Substitutions in an antibody Fv designed against an HrpB C-terminal domain protein

The target was a bacterial ATP-dependent RNA helicase HrpB C-terminal domain-containing protein.

Target sequence: MCEVLWGMLSYGQQQEVRSIAPSHITVPAGSEIRLEYRLGTEAPVLRVRLQECFGLADTPAVDRGRRPVLMELLSPGFKPVQLTSDLRSFWSGTYFEVRKELRRRYPKHSWPENPLEAEAVRGVQKRR

Starting Fv, numbered sequentially along each chain: VH: QVQLVQSGAEVKKPGSSVKVSCKASGYTSILDIINWVRQAPGQGLEWMGWIIPGSGSPYYNPKFKGRVTITADKSTSTAYMELSSLRSEDTAVYYCARGDLEYSMDYWGQGTTVTVSS VL: DIVMTQSPDSLAVSLGERATINCRSSQSLVASDGNNLLEWYQQKPGQPPKLLIYKASNRASGVPDRFSGSGSGTDFTLTISSLQAEDVAVYYCFHDISQIPTFGGGTKVEIK

Predicted complex (target, then binder):
């Protein structure tokens, strides 16, 4: 049913829907991450590993940039580390507390002191 | 090494609220996650929500929207789950469970029985 | 929402025999690193659940070798190679690949 309805839209109509309610967001590591939309007026959720977001200064938004997503930042093991809609504030504050624990538990992963200038990593982090 | 000790059993009337506590002892981290899971008599496990006590950020199963509040007090290493507008269907054992950066729920509390009856 | 379906609902197995429990998810549980975000929990009568298996196939600390997990994607299996009396329990699969983690309905294992 949904695919039939989608196919009835023109390309221009499809692009308009995507600008308001995209299905995915691309993060600095290059991954296309599916947004988890909720019923009602709640912001959609972006579940993404923290290391894939290095270099991302501000919270991604939907509704043509008017509605920031709720970010669920994950460990390398895909467990929640932080829930925030203000990524800029996270990088300048709480990230450093989180970093201390992440470095201890994941010493072979990179946890830079300057996450905005660091290279984001994608996929499985192999041990070397 | 980690232990989770929950508050005692409660008997409640429909329409009231219950608040269950979960005190952690042993090694804890700001990155630990406390989950709340319930189990009605003879039924399976149902995830209610979690909180990251370090940041105080909770997230809830939409099934309980508006009725559940999960909080944490870092100074006492205690998490709380409050369920309001109680119904007979809320009769269950309520568990807290600690997860870390690798496991969802590797340490469990003993459970708190909540009975809702008229 | 991801639906978790376990089969069978209950299983009676003779001591020392193999018990096999299946779990199917409505969507893939494969994370971007290739790991399956599927866990198995054991709940003995009157006790809280206990983690047995994480990432589909890794035993948690202290879990006997007779417990093994296998499968990938949407189809998973918990195997007890030689059932012991203390293995009488309800077994649950669980995923946390989405924001709303979910348990399967459970499989009760009994001695035949």
């Amino acid at each position: 049913m949904c695919e039939v309805l989608w196919g009835m839209l023109s390309y221009g109509q499809q692009q308009e829907v995507r600008s308001i309610a995209p299905s995915h967001i691309t993060v600095p590591a290059g991954s296309e991450i599916r947004l988890e939309y909720r019923l009602g007026t709640e912001a959609p959720v972006l579940r993404v590993r923290l290391q894939e977001c290095f270099g991302l200064a501000d919270t991604p938004a939907v509704d043509r940039g008017r509605r920031p997503v709720l970010m669920e930042l994950l460990s390398p093991g895909f467990k929640p580390v932080q829930l925030t809609s203000d990524l800029r504030s996270f990088w300048s504050g709480t990230y450093f507390e989180v970093r201390k624990e992440l470095r201890r538990r994941y010493p072979k992963h990179s946890w830079p002191e300057n996450p905005l200038e660091a290279e984001a990593v994608r996929g499985v982090q192999k041990r070397r | 090494q980690v232990q989770l000790v929950q508050s005692g059993a409660e008997v409640k009337k429909p329409g009231s609220s219950v608040k269950v506590s979960c005190k952690a002892s042993g090694y804890t981290s700001i990155l630990d996650i406390i989950n709340w899971v319930r189990q009605a008599p003879g039924q399976g496990l149902e995830w209610m929500g979690w909180i990251i006590p370090g940041s105080g950020s909770p997230y809830y199963n939409p099934k309980f929207k508006g009725r559940v509040t999960i909080t944490a007090d870092k100074s006492t290493s205690t998490a709380y789950m409050e369920l309001s507008s109680l119904r007979s269907e809320d009769t269950a054992v309520y568990y807290c469970a600690r997860g870390d950066l690798e496991y969802s729920m590797d340490y469990w509390g003993q459970g708190t029985t909540v009975t809702v009856s008229s | 929402d991801i639906v978790m379906t376990q089969s069978p609902d209950s299983l009676a197995v003779s001591l020392g025999e193999r018990a096999t429990i299946n779990c199917r998810s409505s969507q893939s549980l494969v994370a971007s690193d290739g790991n399956n975000l599927l866990e198995w929990y054991q709940q003995k009568p009157g006790q809280p659940p206990k983690l047995l298996i994480y990432k589909a196939s890794n035993r948690a600390s202290g879990v006997p070798d007779r417990f093994s997990g296998s499968g990938s994607g949407t189809d998973f299996t918990l195997t007890i190679s030689s059932l012991q009396a203390e293995d009488v329990a309800v077994y649950y699969c669980f995923h946390d690949i989405s924001q709303i983690p979910t348990f399967g309905g459970g499989t009760k294992v009994e001695i035949k």

All structures and binding effects here were computed rather than measured.

The first candidate changed light-chain Ser98, which only grazed the target's Glu36 and Arg47, to Asp. The substitution had essentially no predicted effect. The new carboxylate sat near that of target Glu36, but this position was perhaps too peripheral for the repulsion to matter.

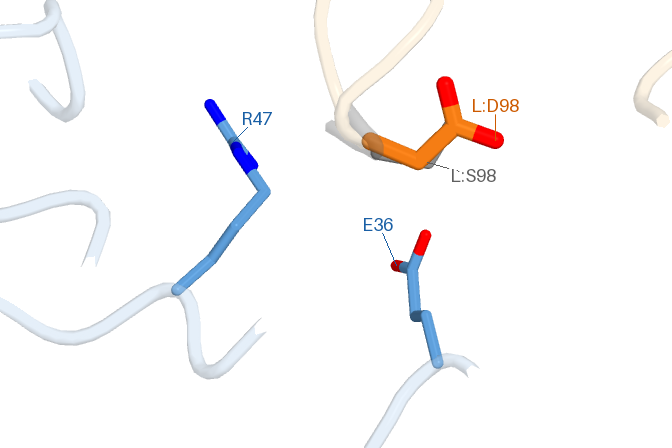
Light-chain Ser98 (gray) to Asp (orange), with target Glu36 and Arg47 in blue. The close-ups each come from a single predicted structure, whose polar contacts are dashed; the text goes by what most predictions agree on, which may be fewer bonds.

Heavy-chain Tyr103, in marginal contact with target Lys79, was changed to Glu. Introducing it left the predicted affinity about unchanged. Despite its complementary charge, the glutamate formed no salt bridge with the lysine, and the starting design stayed.

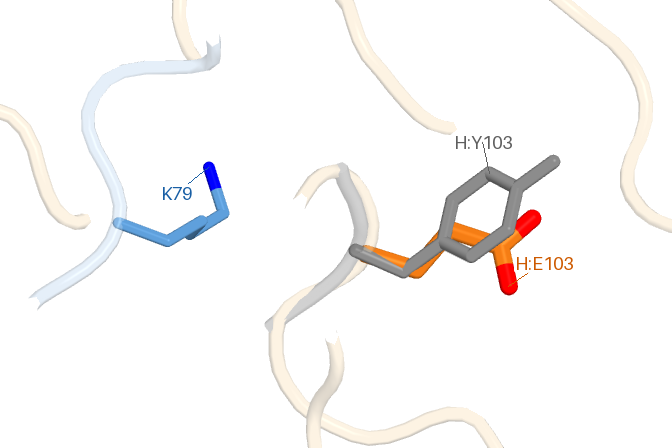
Heavy-chain Tyr103 to Glu, with target Lys79.

Next came light-chain Gln99 to Ser in CDR-L3, where the glutamine lay against the target's Glu36, Val45 and Arg47. This candidate was predicted to bind better and became the best design so far. Serine kept the contact with target Val45 and hydrogen-bonded to target Glu36 and Arg38, with its backbone also bonding to that glutamate. Its short side chain probably placed a hydroxyl where both charged residues could use it.

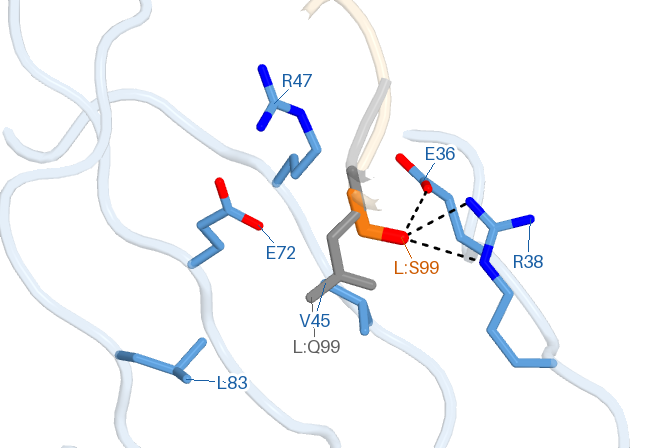
Light-chain Gln99 to Ser, with target Glu36, Arg38, Val45 and Arg47.

Heavy-chain Asp100, which formed a salt bridge from CDR-H3 to target Arg105, was lengthened to Glu. The modelled effect was neutral, and the substitution was dropped. The bridge survived, but the longer acid approached the like-charged target Glu101. Heavy-chain Tyr27 gained a hydrogen bond to that glutamate while heavy-chain Leu101 lost its backbone bond to target Tyr106, so gains and losses may have cancelled.

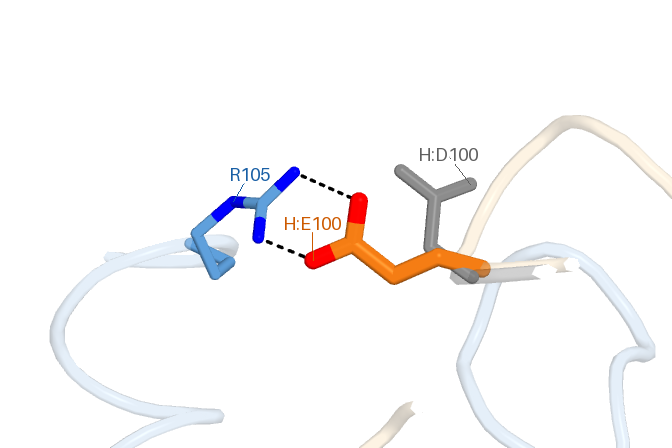
Heavy-chain Asp100 to Glu, with target Arg105.

Light-chain Ser99, hydrogen-bonded to target Glu36 and Arg38, was then changed to Asn. This decreased the predicted affinity, so serine stayed. Asparagine rested against target Glu36 and Val45 and kept the backbone bond, but the side-chain hydrogen bonds disappeared. As with glutamine, the larger amide apparently could not reproduce the hydroxyl's geometry.

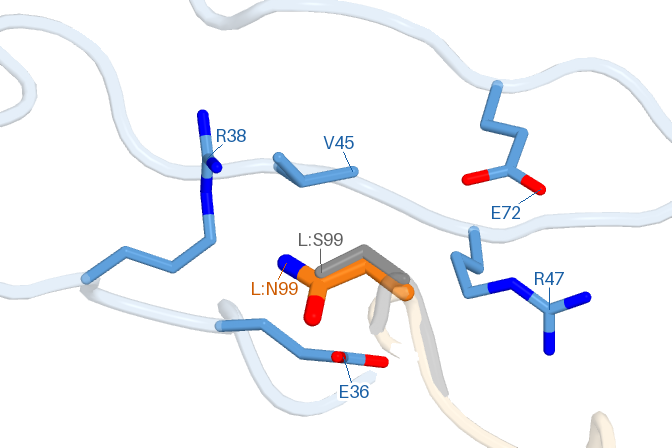
Light-chain Ser99 to Asn, with target Glu36, Arg38 and Val45.

One candidate combined heavy-chain Ile33 to Val, Ile52 to Val and Tyr59 to Asn with light-chain Ile100 to Val. On the target, the heavy-chain isoleucines had covered Pro80 through Gln82, the tyrosine Val45, Leu70 and Leu83, and the light-chain isoleucine Arg38. In the model it looked neither better nor worse than the best design so far and was set aside. The valines made only glancing contact, and light-chain Ser99 lost its bond to target Arg38. New hydrogen bonds from heavy-chain Asn59 to that arginine and from heavy-chain Lys65 to the target's Gly40 backbone may have compensated.

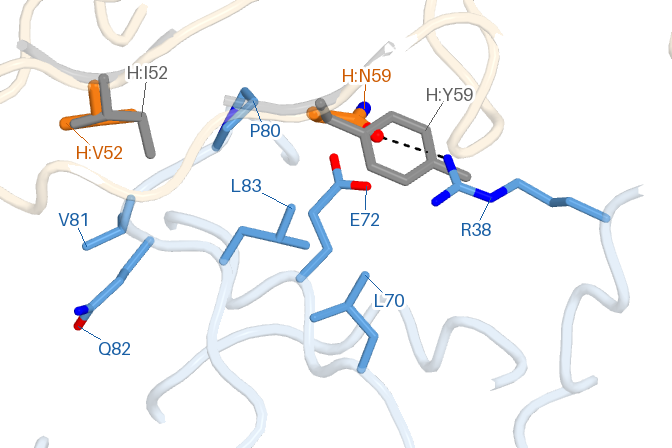
Heavy-chain Tyr59 to Asn and Ile52 to Val, with target Arg38, Val81, Gln82 and Leu83.

Heavy-chain Tyr27 to Arg and Ile33 to Lys came with light-chain Ser98 to Asn and Ser99 to Asp. The isoleucine had touched target Pro80 and light-chain Ser99 had bonded to target Glu36 and Arg38, while the others were peripheral. The set was computed to be unfavorable and was discarded. Light-chain Asp99 formed a salt bridge with target Arg38 but lost serine's hydrogen bonds and put negative charge beside target Glu36, and heavy-chain Lys33 brought a charged residue against the nonpolar proline. Either could have contributed.

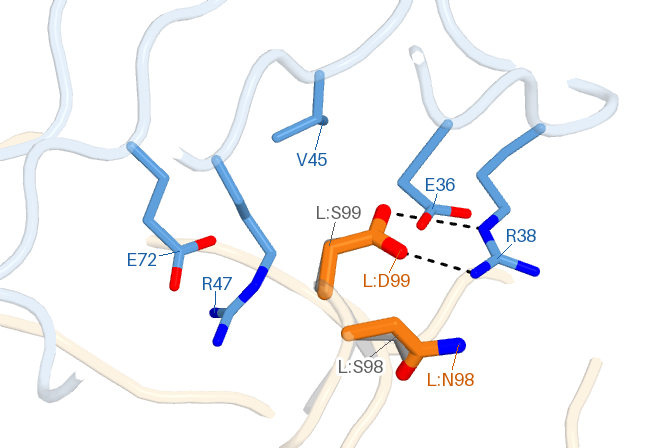
Light-chain Ser99 to Asp and Ser98 to Asn, with target Glu36, Arg38 and Arg47.

Another candidate carried heavy-chain Ser55 to Asn, Pro58 to Thr and Tyr103 to Ile, plus light-chain Ser98 to Thr. Heavy-chain Ser55, in CDR-H2, had hydrogen-bonded to target Gln82, and the rest had hardly reached the target. Introducing these substitutions increased the predicted affinity, and all four were carried forward. Heavy-chain Asn55 kept that bond, nestled against the glutamine and added a hydrogen bond to the target's Val81 backbone, while light-chain Thr98 settled against target Glu36. Heavy-chain Tyr59 also gained a bond to target Arg38, although light-chain Glu39 lost its salt bridge to target Lys79. An amide suits the exposed backbone of a strand, which is a plausible explanation, but none of the four was tested alone.

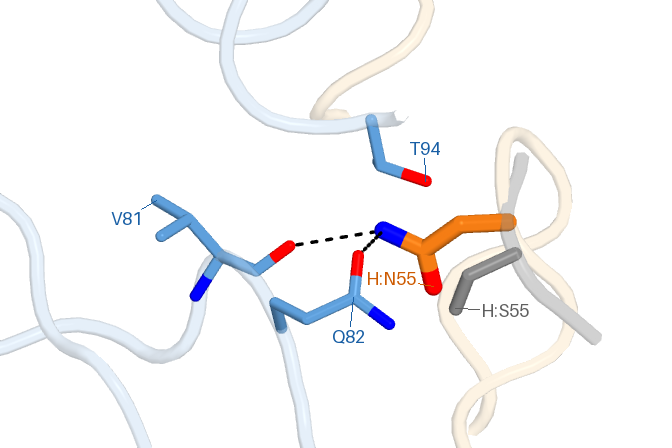
Heavy-chain Ser55 to Asn, with target Val81, Gln82 and Thr94.

Heavy-chain Ile33 to Arg, Ile52 to Leu and Leu101 to Arg were tried with light-chain Leu37 to Lys. On the target, the isoleucines had covered Pro80 and Val81, the heavy-chain leucine Ser75, Arg105 and Tyr106, and the light-chain leucine Phe78. The modelled candidate looked like a worse binder than the best design so far and was dropped. Heavy-chain Arg33 sat near target Lys79, and heavy-chain Arg101 bonded to the target's Arg105 backbone but lost the backbone bonds to target Ser75 and Tyr106. Adding positive charge to an already basic region probably hurt.

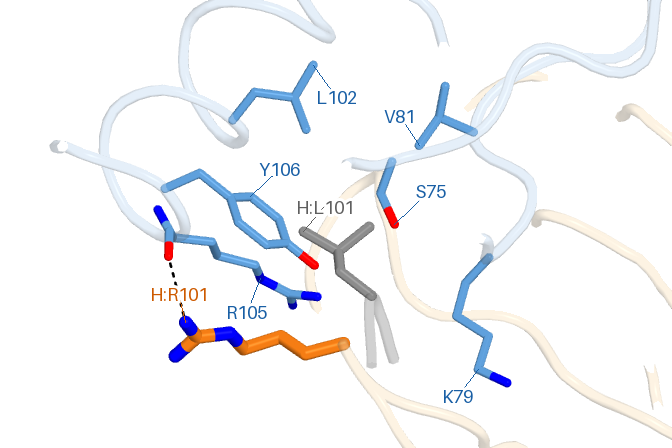
Heavy-chain Leu101 to Arg, with target Ser75, Lys79, Arg105 and Tyr106.

Heavy-chain Ser29 in CDR-H1, hydrogen-bonded to target Glu101, was changed to Ala. The predicted effect was negligible, and serine stayed. The bond vanished, as did the contact between heavy-chain Ile30 and target Glu97, suggesting that neither contributed much.

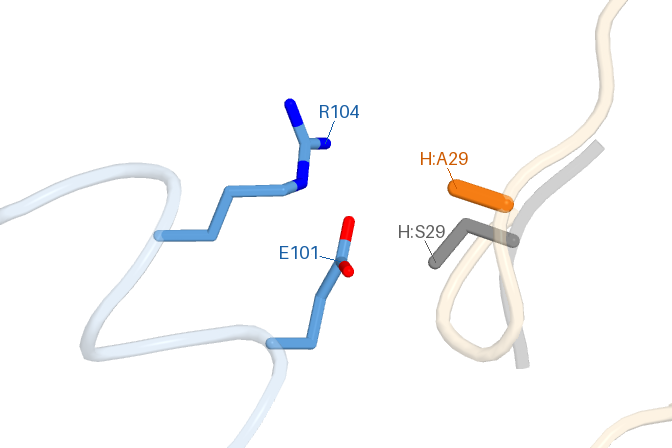
Heavy-chain Ser29 to Ala, with target Glu101 and Arg104.

Heavy-chain Trp50 to Leu was combined with light-chain Asp33 to Tyr, Leu37 to Val and Ile100 to Asp. On the target, the tryptophan had spanned Glu72, Pro80 and Leu83, the aspartate and leucine had touched Phe78, and the isoleucine Arg38. Introducing the set sharply decreased the predicted affinity, and it was rejected. Heavy-chain Leu50 scarcely reached target Pro80, and light-chain Tyr33 left target Phe78 for target Arg49 and Arg122. Losing the broad indole surface was a likely cost, though not an isolated one, and a new salt bridge from light-chain Asp100 to target Arg38 did not rescue the candidate.

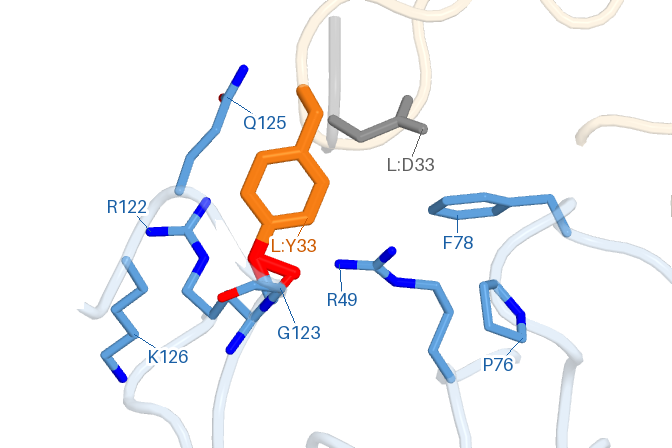
Light-chain Asp33 to Tyr, with target Arg49, Phe78 and Arg122.

Heavy-chain Leu31 to Ile, Asn55 to Leu and Thr58 to Ala came with light-chain Asn35 to Ile. The old leucine had contacted the target's Val81, Val98, Glu101 and Leu102, heavy-chain Asn55 had bonded to target Val81 and Gln82, and the others had made little or no contact. This candidate was predicted to bind neither better nor worse and was not kept. Heavy-chain Ile31 retained only target Val98 and Glu101, and heavy-chain Leu55 exchanged the hydrogen bonds for contact with target Thr94. Light-chain Ile35 reached target Phe78 and light-chain Asp33 formed a salt bridge with target Arg49, possibly making up the difference.

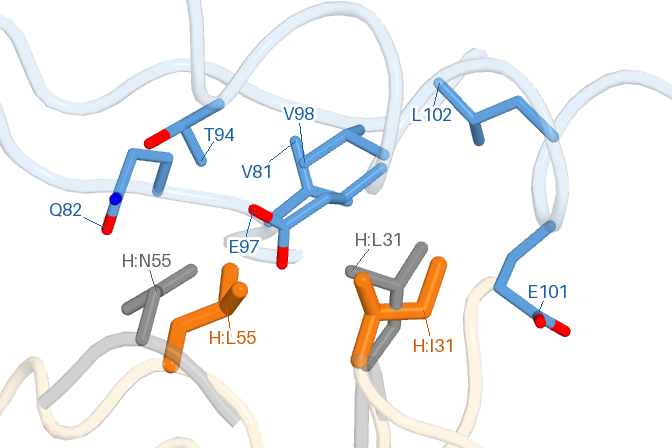
Heavy-chain Leu31 to Ile and Asn55 to Leu, with target Val81, Gln82, Thr94 and Val98.

Heavy-chain Leu31 to Asp, Ser57 to Phe and Glu102 to Phe were joined by light-chain Thr98 to Asp. On the target, the leucine had occupied the patch around Val98, the serine had bonded to Gln82 and the Leu83 backbone, the glutamate had bonded to Tyr106, and the threonine had touched Glu36. The combination was computed to be strongly unfavorable and was discarded. No reliable binding pose emerged, so contacts could not explain the result. A charge in a hydrophobic patch and a bulky ring in serine's place were reasonable suspects.

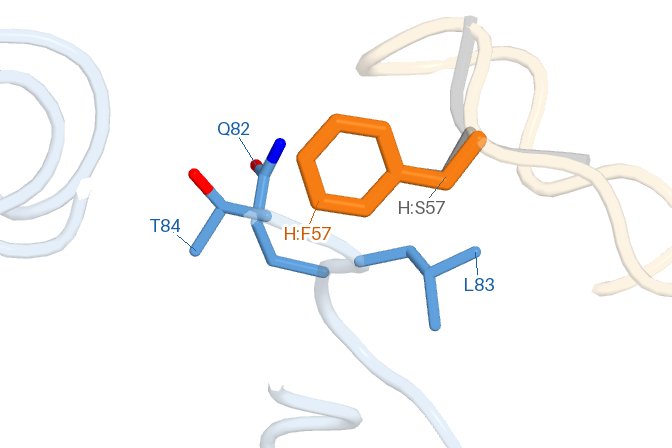
Heavy-chain Ser57 to Phe, overlaid on the earlier design's pose, with target Gln82, Leu83 and Thr84.

Light-chain Leu37 in CDR-L1, which lay against target Phe78, was changed to Glu. Introducing it left the predicted affinity about the same, so leucine stayed. Glutamate kept that contact and added a salt bridge to target Lys79. The gain was perhaps offset by light-chain Lys55 approaching that lysine and light-chain Ser32 losing its bond to target Arg49.

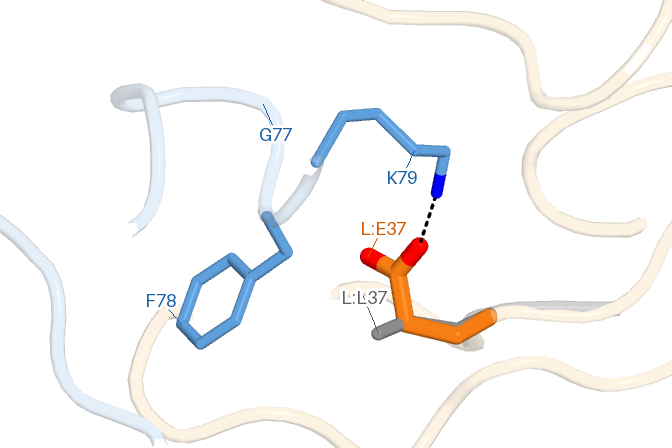
Light-chain Leu37 to Glu, with target Gly77, Phe78 and Lys79.

The best design overall carried heavy-chain Ser55 to Asn, Pro58 to Thr and Tyr103 to Ile, with light-chain Ser98 to Thr and Gln99 to Ser. It was predicted to bind far better than the start, with a confidently modelled interface.

Final sequence: VH: QVQLVQSGAEVKKPGSSVKVSCKASGYTSILDIINWVRQAPGQGLEWMGWIIPGNGSTYYNPKFKGRVTITADKSTSTAYMELSSLRSEDTAVYYCARGDLEISMDYWGQGTTVTVSS VL: DIVMTQSPDSLAVSLGERATINCRSSQSLVASDGNNLLEWYQQKPGQPPKLLIYKASNRASGVPDRFSGSGSGTDFTLTISSLQAEDVAVYYCFHDITSIPTFGGGTKVEIK

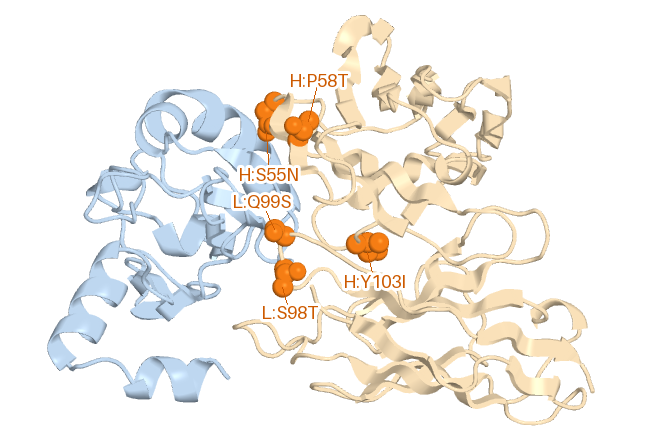
The final complex, with the target pale blue, the binder pale orange and side chains that differ from the start as orange spheres.

For this target, the predictions favored a hydrophobic core: heavy-chain Trp50, Ile33 and Ile52 around target Pro80, heavy-chain Leu31 by target Val98 and Leu102, and heavy-chain Leu101 against target Tyr106, although that evidence came from combined substitutions. The clearest single preference was a small hydroxyl, light-chain Ser99, beside target Glu36 and Arg38, where both amides did worse. Heavy-chain Ser57 and Asn55 supplied hydrogen bonds to the target's Val81 to Leu83 strand, though the asparagine was replaceable in one combination. The predictions argued against sets that put charges into the core or shrank the tryptophan, and extra acidic residues at the rim brought no expected gain.